How does an antibody hold on to a helical surface crowded with charged and polar side chains? This site, on a C_GCAxxG_C_C family protein from an Oscillospiraceae bacterium, mixes glutamates, lysines and serines with a few hydrophobic residues, so a binder has to find places to pack while compensating the polar groups it buries. All structures and binding changes described here came from computation rather than lab measurement.

Target sequence: MSKRDIAMAFHSQGFNCAQSVFLAFCEDFGVSKDLAATLSLPFGGGMGQMRETCGALTGAFMVLGLANKQNEAPTPQEKALCYEKVRSLAESFQAENSSMLCRELLALAQENNEKKNCHELVGYTAELLEKFLKNN

Starting antibody Fv: VH: EVQLVESGGGLVQPGGSLRLSCSASGFTFSLSHMHWVRQVPGKGLVWISFTNPVTDFTAYADSVRGRFIISRDNAKNTLYLEMNNLRGEDTAVYYCARLSFYFSDWGQGTLVTVSS VL: DIQLTQSPDSLAVSLGERATINCKSSQSLYMSSYGGNGLNWYQQRPGQPPRLLIHWASNRASGVPDRFSGSGFGTDFTLTITSLQAEDVAIYYCQQRYTPRLTFGQGTKLEIK

Co-folded model of the target and the binder:
Amino acid sequence: MSKRDIAMAFHSQGFNCAQSVFLAFCEDFGVSKDLAATLSLPFGGGMGQMRETCGALTGAFMVLGLANKQNEAPTPQEKALCYEKVRSLAESFQAENSSMLCRELLALAQENNEKKNCHELVGYTAELLEKFLKNN
Amino acid sequence: EVQLVESGGGLVQPGGSLRLSCSASGFTFSLSHMHWVRQVPGKGLVWISFTNPVTDFTAYADSVRGRFIISRDNAKNTLYLEMNNLRGEDTAVYYCARLSFYFSDWGQGTLVTVSS
Amino acid sequence: DIQLTQSPDSLAVSLGERATINCKSSQSLYMSSYGGNGLNWYQQRPGQPPRLLIHWASNRASGVPDRFSGSGFGTDFTLTITSLQAEDVAIYYCQQRYTPRLTFGQGTKLEIK
């Protein structure tokens, strides 16, 4: 099963967008599903329904944190590399979806049948992240 | 130090093909969105195409869509532009560029001349 | 595609004086995801590739002298060069990144009067 399918299945079970993406990857990095769902819960609804950054994308950023795990305070270089990965993933998301903000993505989906709804964004983001991690 | 070095330009007859290469160093190529931009001598800059670092998602200017193919090889830190069915209006200096919201890096360009 | 129109097409300015170049976009370039306008300014000296001067409409790129500044919001943007120097002779371009299909203004040639 692809990460896309796994994340979309979690979303269908009632997990929010951030939980759904994070849950699809968490055990690959030794994090239990219970802990992953707990940590990611606040990031749904564009962070607590503030409709800011898309929950699917913030869930993906949490996975990037696991992929760049540090046991100590990061050096400036380690921070810079992690932030470069965040910007690269976000730029890819922005290029295809026109926005990273929950409120704008919701509005676009309402106005245009060709734009992804939240469920589709969960699947899209999991697929994007899976390809990103394979190359990085 | 960021370096982008284009190669593969030259003279070609209308209807011909060329493949441009861009060798990259000094940055993490596998994280970078890469572009081709061209400039007719004495004229302005015209965007041609980009590819993202991860997926097959690409985009093309309407003037080249269907004729030009952008690709990349992350293992070799190399960006490519395959140019087919070339026309006189494709005569230009072709730049390889790493373009972000915060910085831009450009090669020196390679000249493509399409003449009958 | 987003059209960018620069004005003037060319200008001549005395050394030490102020040069002002305008860029008008066919649509707003404000990107709320990033909290800024997706508009860059480039300098291209003869025989050289473009050099980034300003990103996000108003942020000076690394190594760019303080005499270069950008301003504007939405559809109307301005590049200002104060205390003009001989090395500032170049063609200046605005460029949008609001969409992945980038576009450039037609360019403004700056000369010493």

Numbering runs sequentially along each chain. Binder residues carry a VH or VL label, and unlabelled residues belong to the target. Each mutant was made from, and compared with, the parent sequence, meaning the best design up to that point.

The first mutant combined VH S30H, VH L31A and VH P53K, and the takeaway was that predicted binding deteriorated sharply. In CDR-H1, VH S30 had hydrogen-bonded to N136, while VH L31 lay against E84, K85, S88, F132 and N136. VH P53 only grazed the target. Alanine would give up much of the leucine's reach, but the mutant had no reliable pose in which to check this.

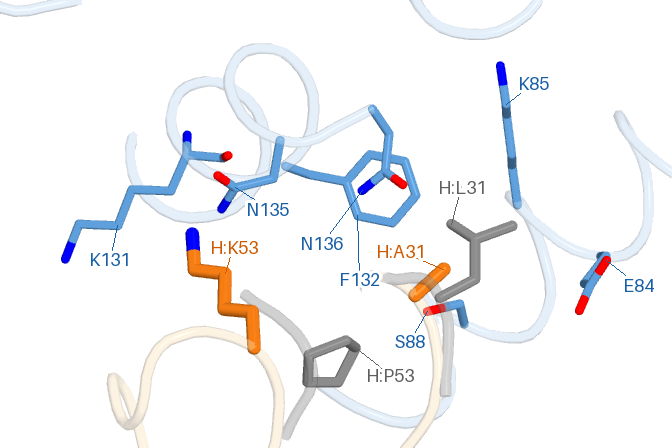
VH L31A and VH P53K laid onto the parent's pose near S88, F132 and N135, with old side chains gray, new ones orange and target residues blue. These views use one predicted model apiece and draw its polar contacts as dashes; the text goes by what most predictions agree on, which may be fewer bonds.

With VH L99D, VH F101Y and VL S33Y, the binder was predicted to grip the target far worse. VL S33, in CDR-L1, had hydrogen-bonded to Q94, S99 and the M100 backbone, an arrangement a bulky tyrosine would struggle to copy. The CDR-H3 edits put an acid and an extra hydroxyl near E91. Either change of environment could have hurt, though the model could not place this mutant with confidence.

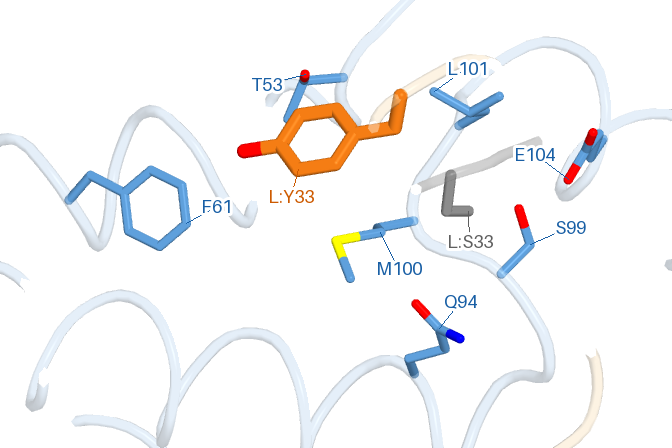
VL S33Y beside Q94, S99 and M100.

For VH F103D, the binding outlook was likely positive. Neither side chain at this CDR-H3 position made lasting contact with the target, but VH F57 gained packing against A95. Any benefit was presumably indirect, perhaps through loop shape. This mutant became the parent sequence.

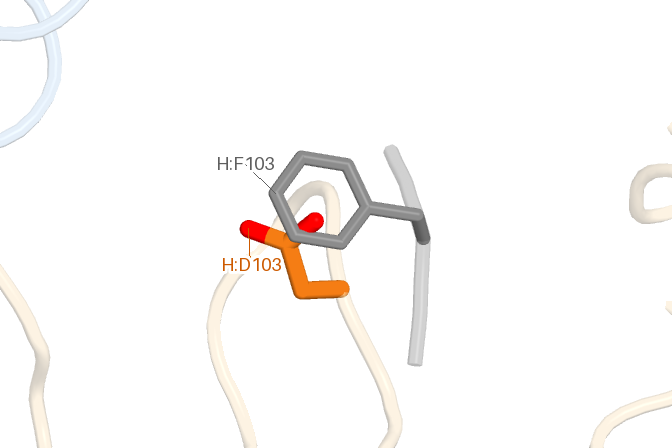
VH F103D, with no target residue close enough to draw.

Next came VH T58I with VL N59T, and computed binding improved relative to the parent sequence. These CDR-H2 and CDR-L2 positions had no stable target contacts before or after, leaving the gain unexplained. Both edits were carried forward.

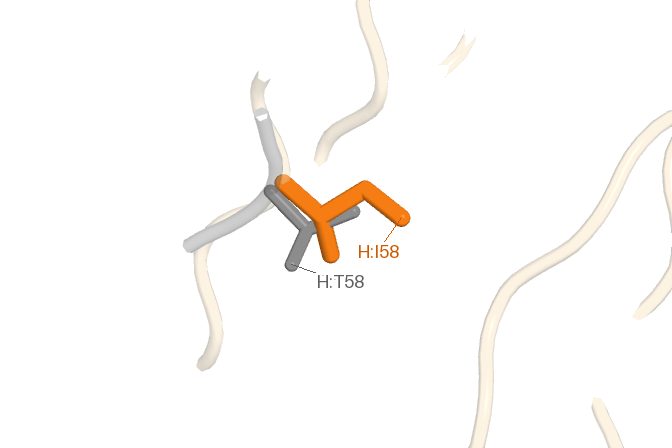
VH T58I, with no target residue in drawing range.

The modelled effect of VH L99E and VH F101D on target engagement was a large reduction. VH F101 had packed against E91 and Q94. Its replacement made a backbone hydrogen bond to E91, but lost Q94 and brought one carboxylate close to another, making repulsion a plausible culprit. VH E99 found no lasting partner, and VH H33 lost its hydrogen bond to S92. The parent sequence stayed.

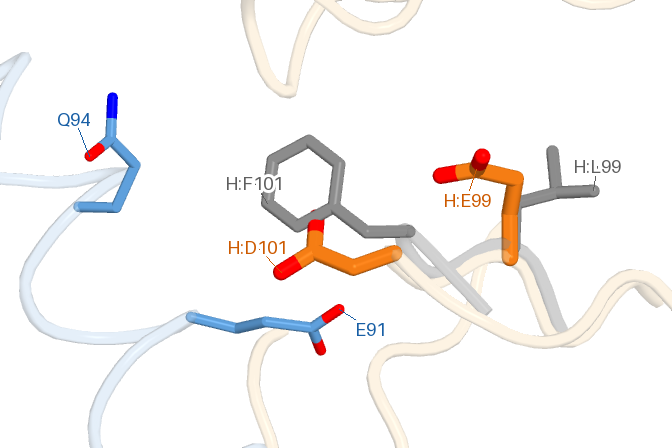
VH F101D and VH L99E near E91 and Q94.

Taken together, VH T28I and VL S33N appeared to disfavor binding in the model. The isoleucine merely brushed L81, E84 and N136. The asparagine kept the hydrogen bond to Q94 and packed against M100 and L101, but dropped the bonds to S99 and the M100 backbone. Serine's short hydroxyl side chain probably suited this loop better than a longer amide.

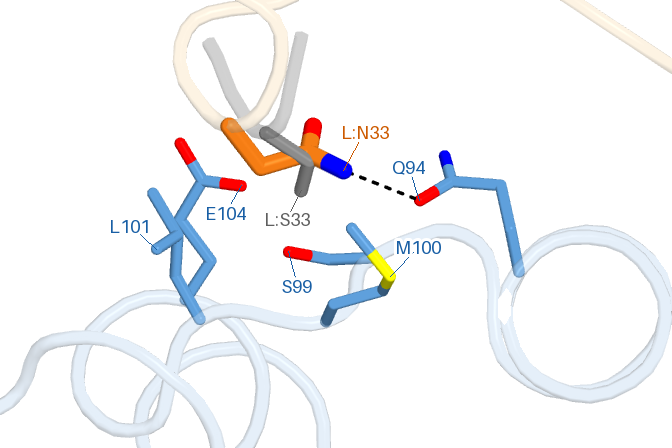
VL S33N beside Q94, S99, M100 and L101.

For VL S32G, VL G36K and VL R97K, the takeaway was that predicted binding improved. Yet VL G32 gave up the serine's hydrogen bond to E104, VL K97 lost the arginine's salt bridge to E91, and VL K36 made no lasting contact. The contacts did not explain the gain, although exposed polar pairs can be worth little because water competes for them. All three edits joined the parent sequence.

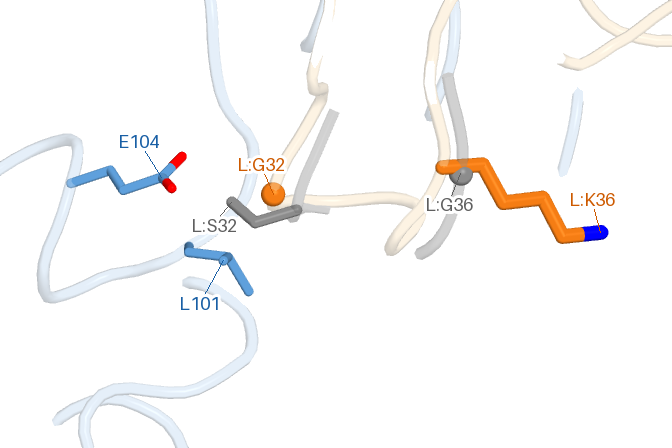
VL S32G and VL G36K, shown with L101 and E104.

With VH L31V and VL S33N, the modelled grip on the target was much weaker. The shorter valine kept E84, S88 and F132 but no longer reached K85 or N136. The asparagine again shed the bonds to S99 and the M100 backbone, and VL Y34 came off Q94. New hydrogen bonds from VH T28 to E84 and from VH H33 to the S88 backbone apparently could not compensate.

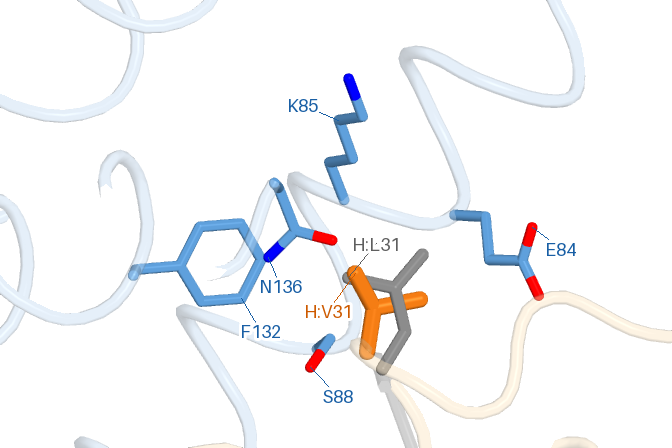
VH L31V among E84, K85, S88, F132 and N136.

The binding outlook for VH F57V was likely negative. The CDR-H2 phenylalanine had rested on A95 and E96, whereas valine held on to neither. As a lone edit, this was good evidence that the position needed the ring's reach.

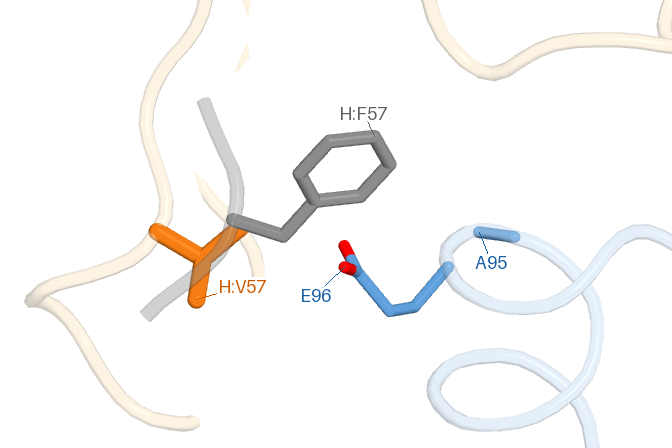
VH F57V opposite A95 and E96.

For VH P53D, VH F101Y and VL S33K, computed binding fell far below that of the parent sequence. The edits put a charge near S88 and S92, altered the ring lying on E91 and Q94, and replaced the hydrogen-bonding serine with a long lysine. No dependable pose emerged, so the cause remained uncertain.

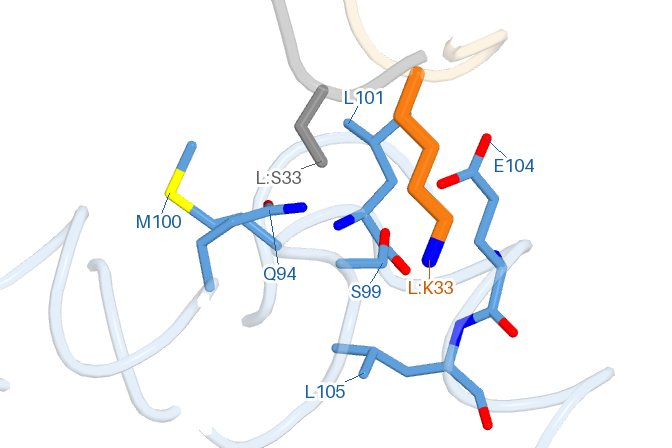
VL S33K laid onto the parent's pose near Q94, S99, M100 and E104.

The predicted effect of VH S100K and VL P100A was greatly reduced engagement. VL P100, in CDR-L3, had packed on A95, which alanine only skimmed. The new lysine found no stable partner, and neighboring VH F101 lost its backbone hydrogen bond to E91 and its packing on Q94. VL K97 did form a salt bridge with E91, but that seemed a poor trade for the lost fit.

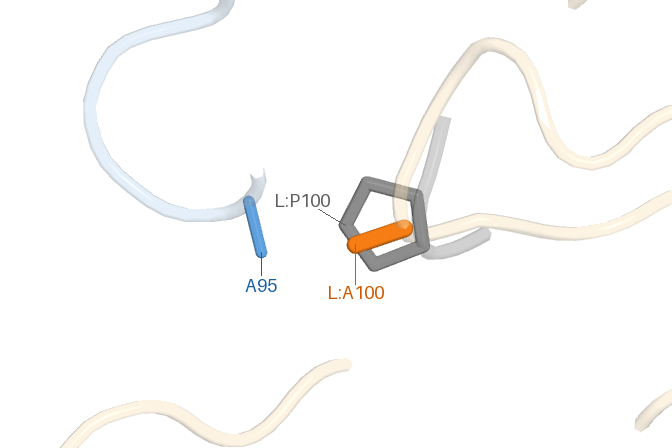
VL P100A next to A95.

As a group, VH L31F, VH V54F and VL G32Q appeared to disfavor predicted binding strongly. VH F54 extended its packing to L128 and N135, and VL Q32 settled against L101 and E104 while hydrogen-bonding to R103. However, VH F31 lost the leucine's contacts with E84 and S88, including the backbone hydrogen bond. The flat ring may have fitted poorly, though the three effects could not be separated.

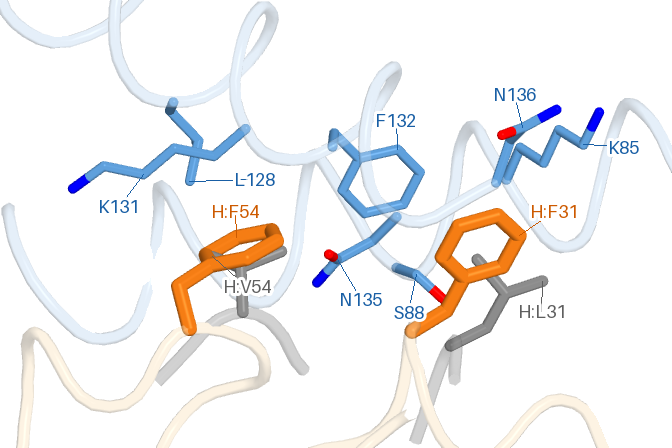
VH L31F and VH V54F near K85, L128, K131 and F132.

The takeaway for VH N52T, VH T55G and VH S104A was an improvement in modelled binding. VH T52 packed against S92, which the asparagine had only grazed. VH G55 and VH A104 made no lasting contact, but VH V54 gained N135 and VH D56 gained L128. Glycine's backbone freedom may have helped CDR-H2 settle closer. This mutant became the parent sequence.

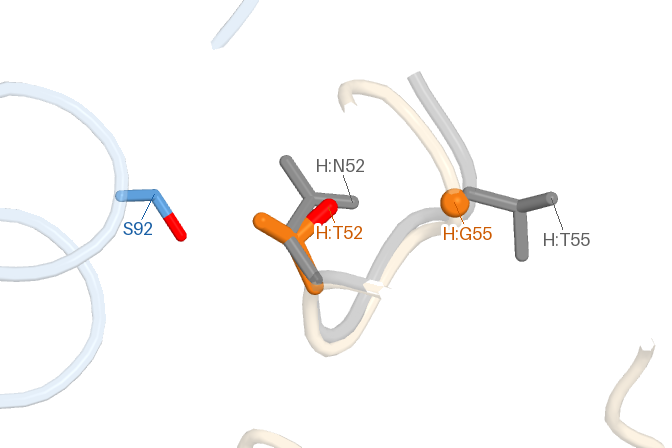
VH N52T and VH T55G, shown with S92.

With VH H33Y, the binder was expected to grip the target worse. Histidine had packed on S88 and E91 and hydrogen-bonded to S92. Tyrosine packed on E91 and S92 without that bond, and the larger ring seemed to shift its surroundings. VH S30 lost its backbone bond to N136, VH F57 left A95 and VH D56 left L128. A salt bridge from VH D56 to K131 and a hydrogen bond from VH T28 to E84 did not make up the difference.

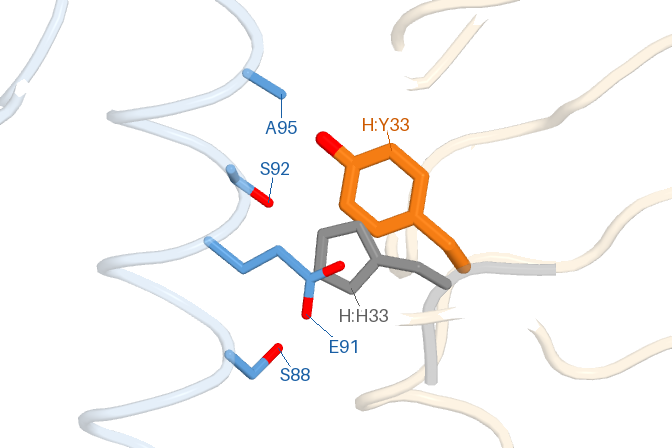
VH H33Y beside S88, E91 and S92.

For VH D56S, VH S100Y and VH Y102L, the binding outlook was likely negative. VH Y100 gained packing on E91 and VH F50 on A95, but VH S56 only brushed L128, VH L102 lost the tyrosine's contact with R87, and VH F101 slipped off Q94. Those losses probably outweighed the gains.

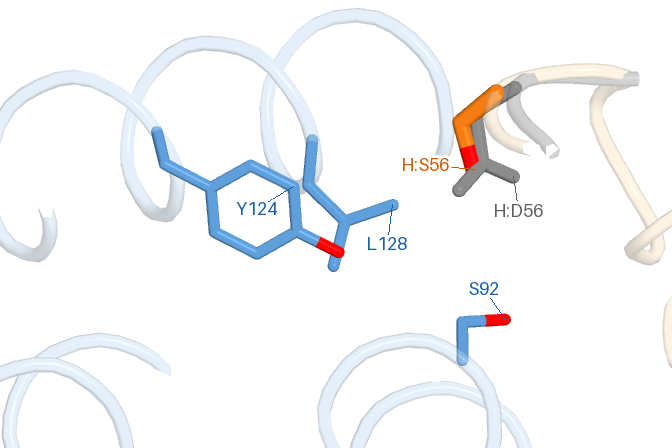
VH D56S near S92, Y124 and L128.

The best design overall carried VH N52T, T55G, T58I, F103D and S104A, together with VL S32G, G36K, N59T and R97K. Its interface was modelled with confidence, and it was predicted to bind far better than the starting antibody.

Final sequence: VH: EVQLVESGGGLVQPGGSLRLSCSASGFTFSLSHMHWVRQVPGKGLVWISFTTPVGDFIAYADSVRGRFIISRDNAKNTLYLEMNNLRGEDTAVYYCARLSFYDADWGQGTLVTVSS VL: DIQLTQSPDSLAVSLGERATINCKSSQSLYMGSYGKNGLNWYQQRPGQPPRLLIHWASTRASGVPDRFSGSGFGTDFTLTITSLQAEDVAIYYCQQKYTPRLTFGQGTKLEIK

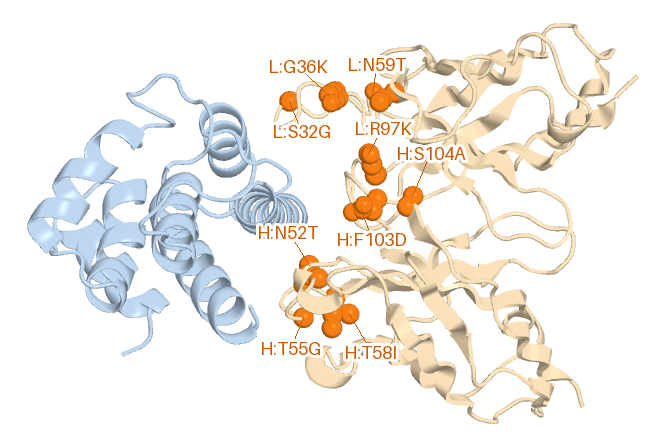
The final complex, with the target pale blue, the binder pale orange and side chains that differ from the start as orange spheres.

Across these mutants, the predictions favored closely fitted side chains over added bulk or salt bridges. The clearest cases, each tested alone, were histidine at VH 33 to hydrogen-bond with S92 and a large ring at VH 57 to cover A95 and E96. Combined edits gave less direct support for leucine at VH 31 between E84 and F132, phenylalanine at VH 101 over E91 and Q94, tyrosine at VH 102 on R87, proline at VL 100 on A95, and a small hydroxyl at VL 33 for Q94, S99 and the M100 backbone.

The predictions argued against acids near E91, longer side chains at VL 33, and either shrinking or enlarging VH 31. They favored keeping those central contacts and varying the positions around them, where every accepted edit lay, including a compact threonine at VH 52 against S92.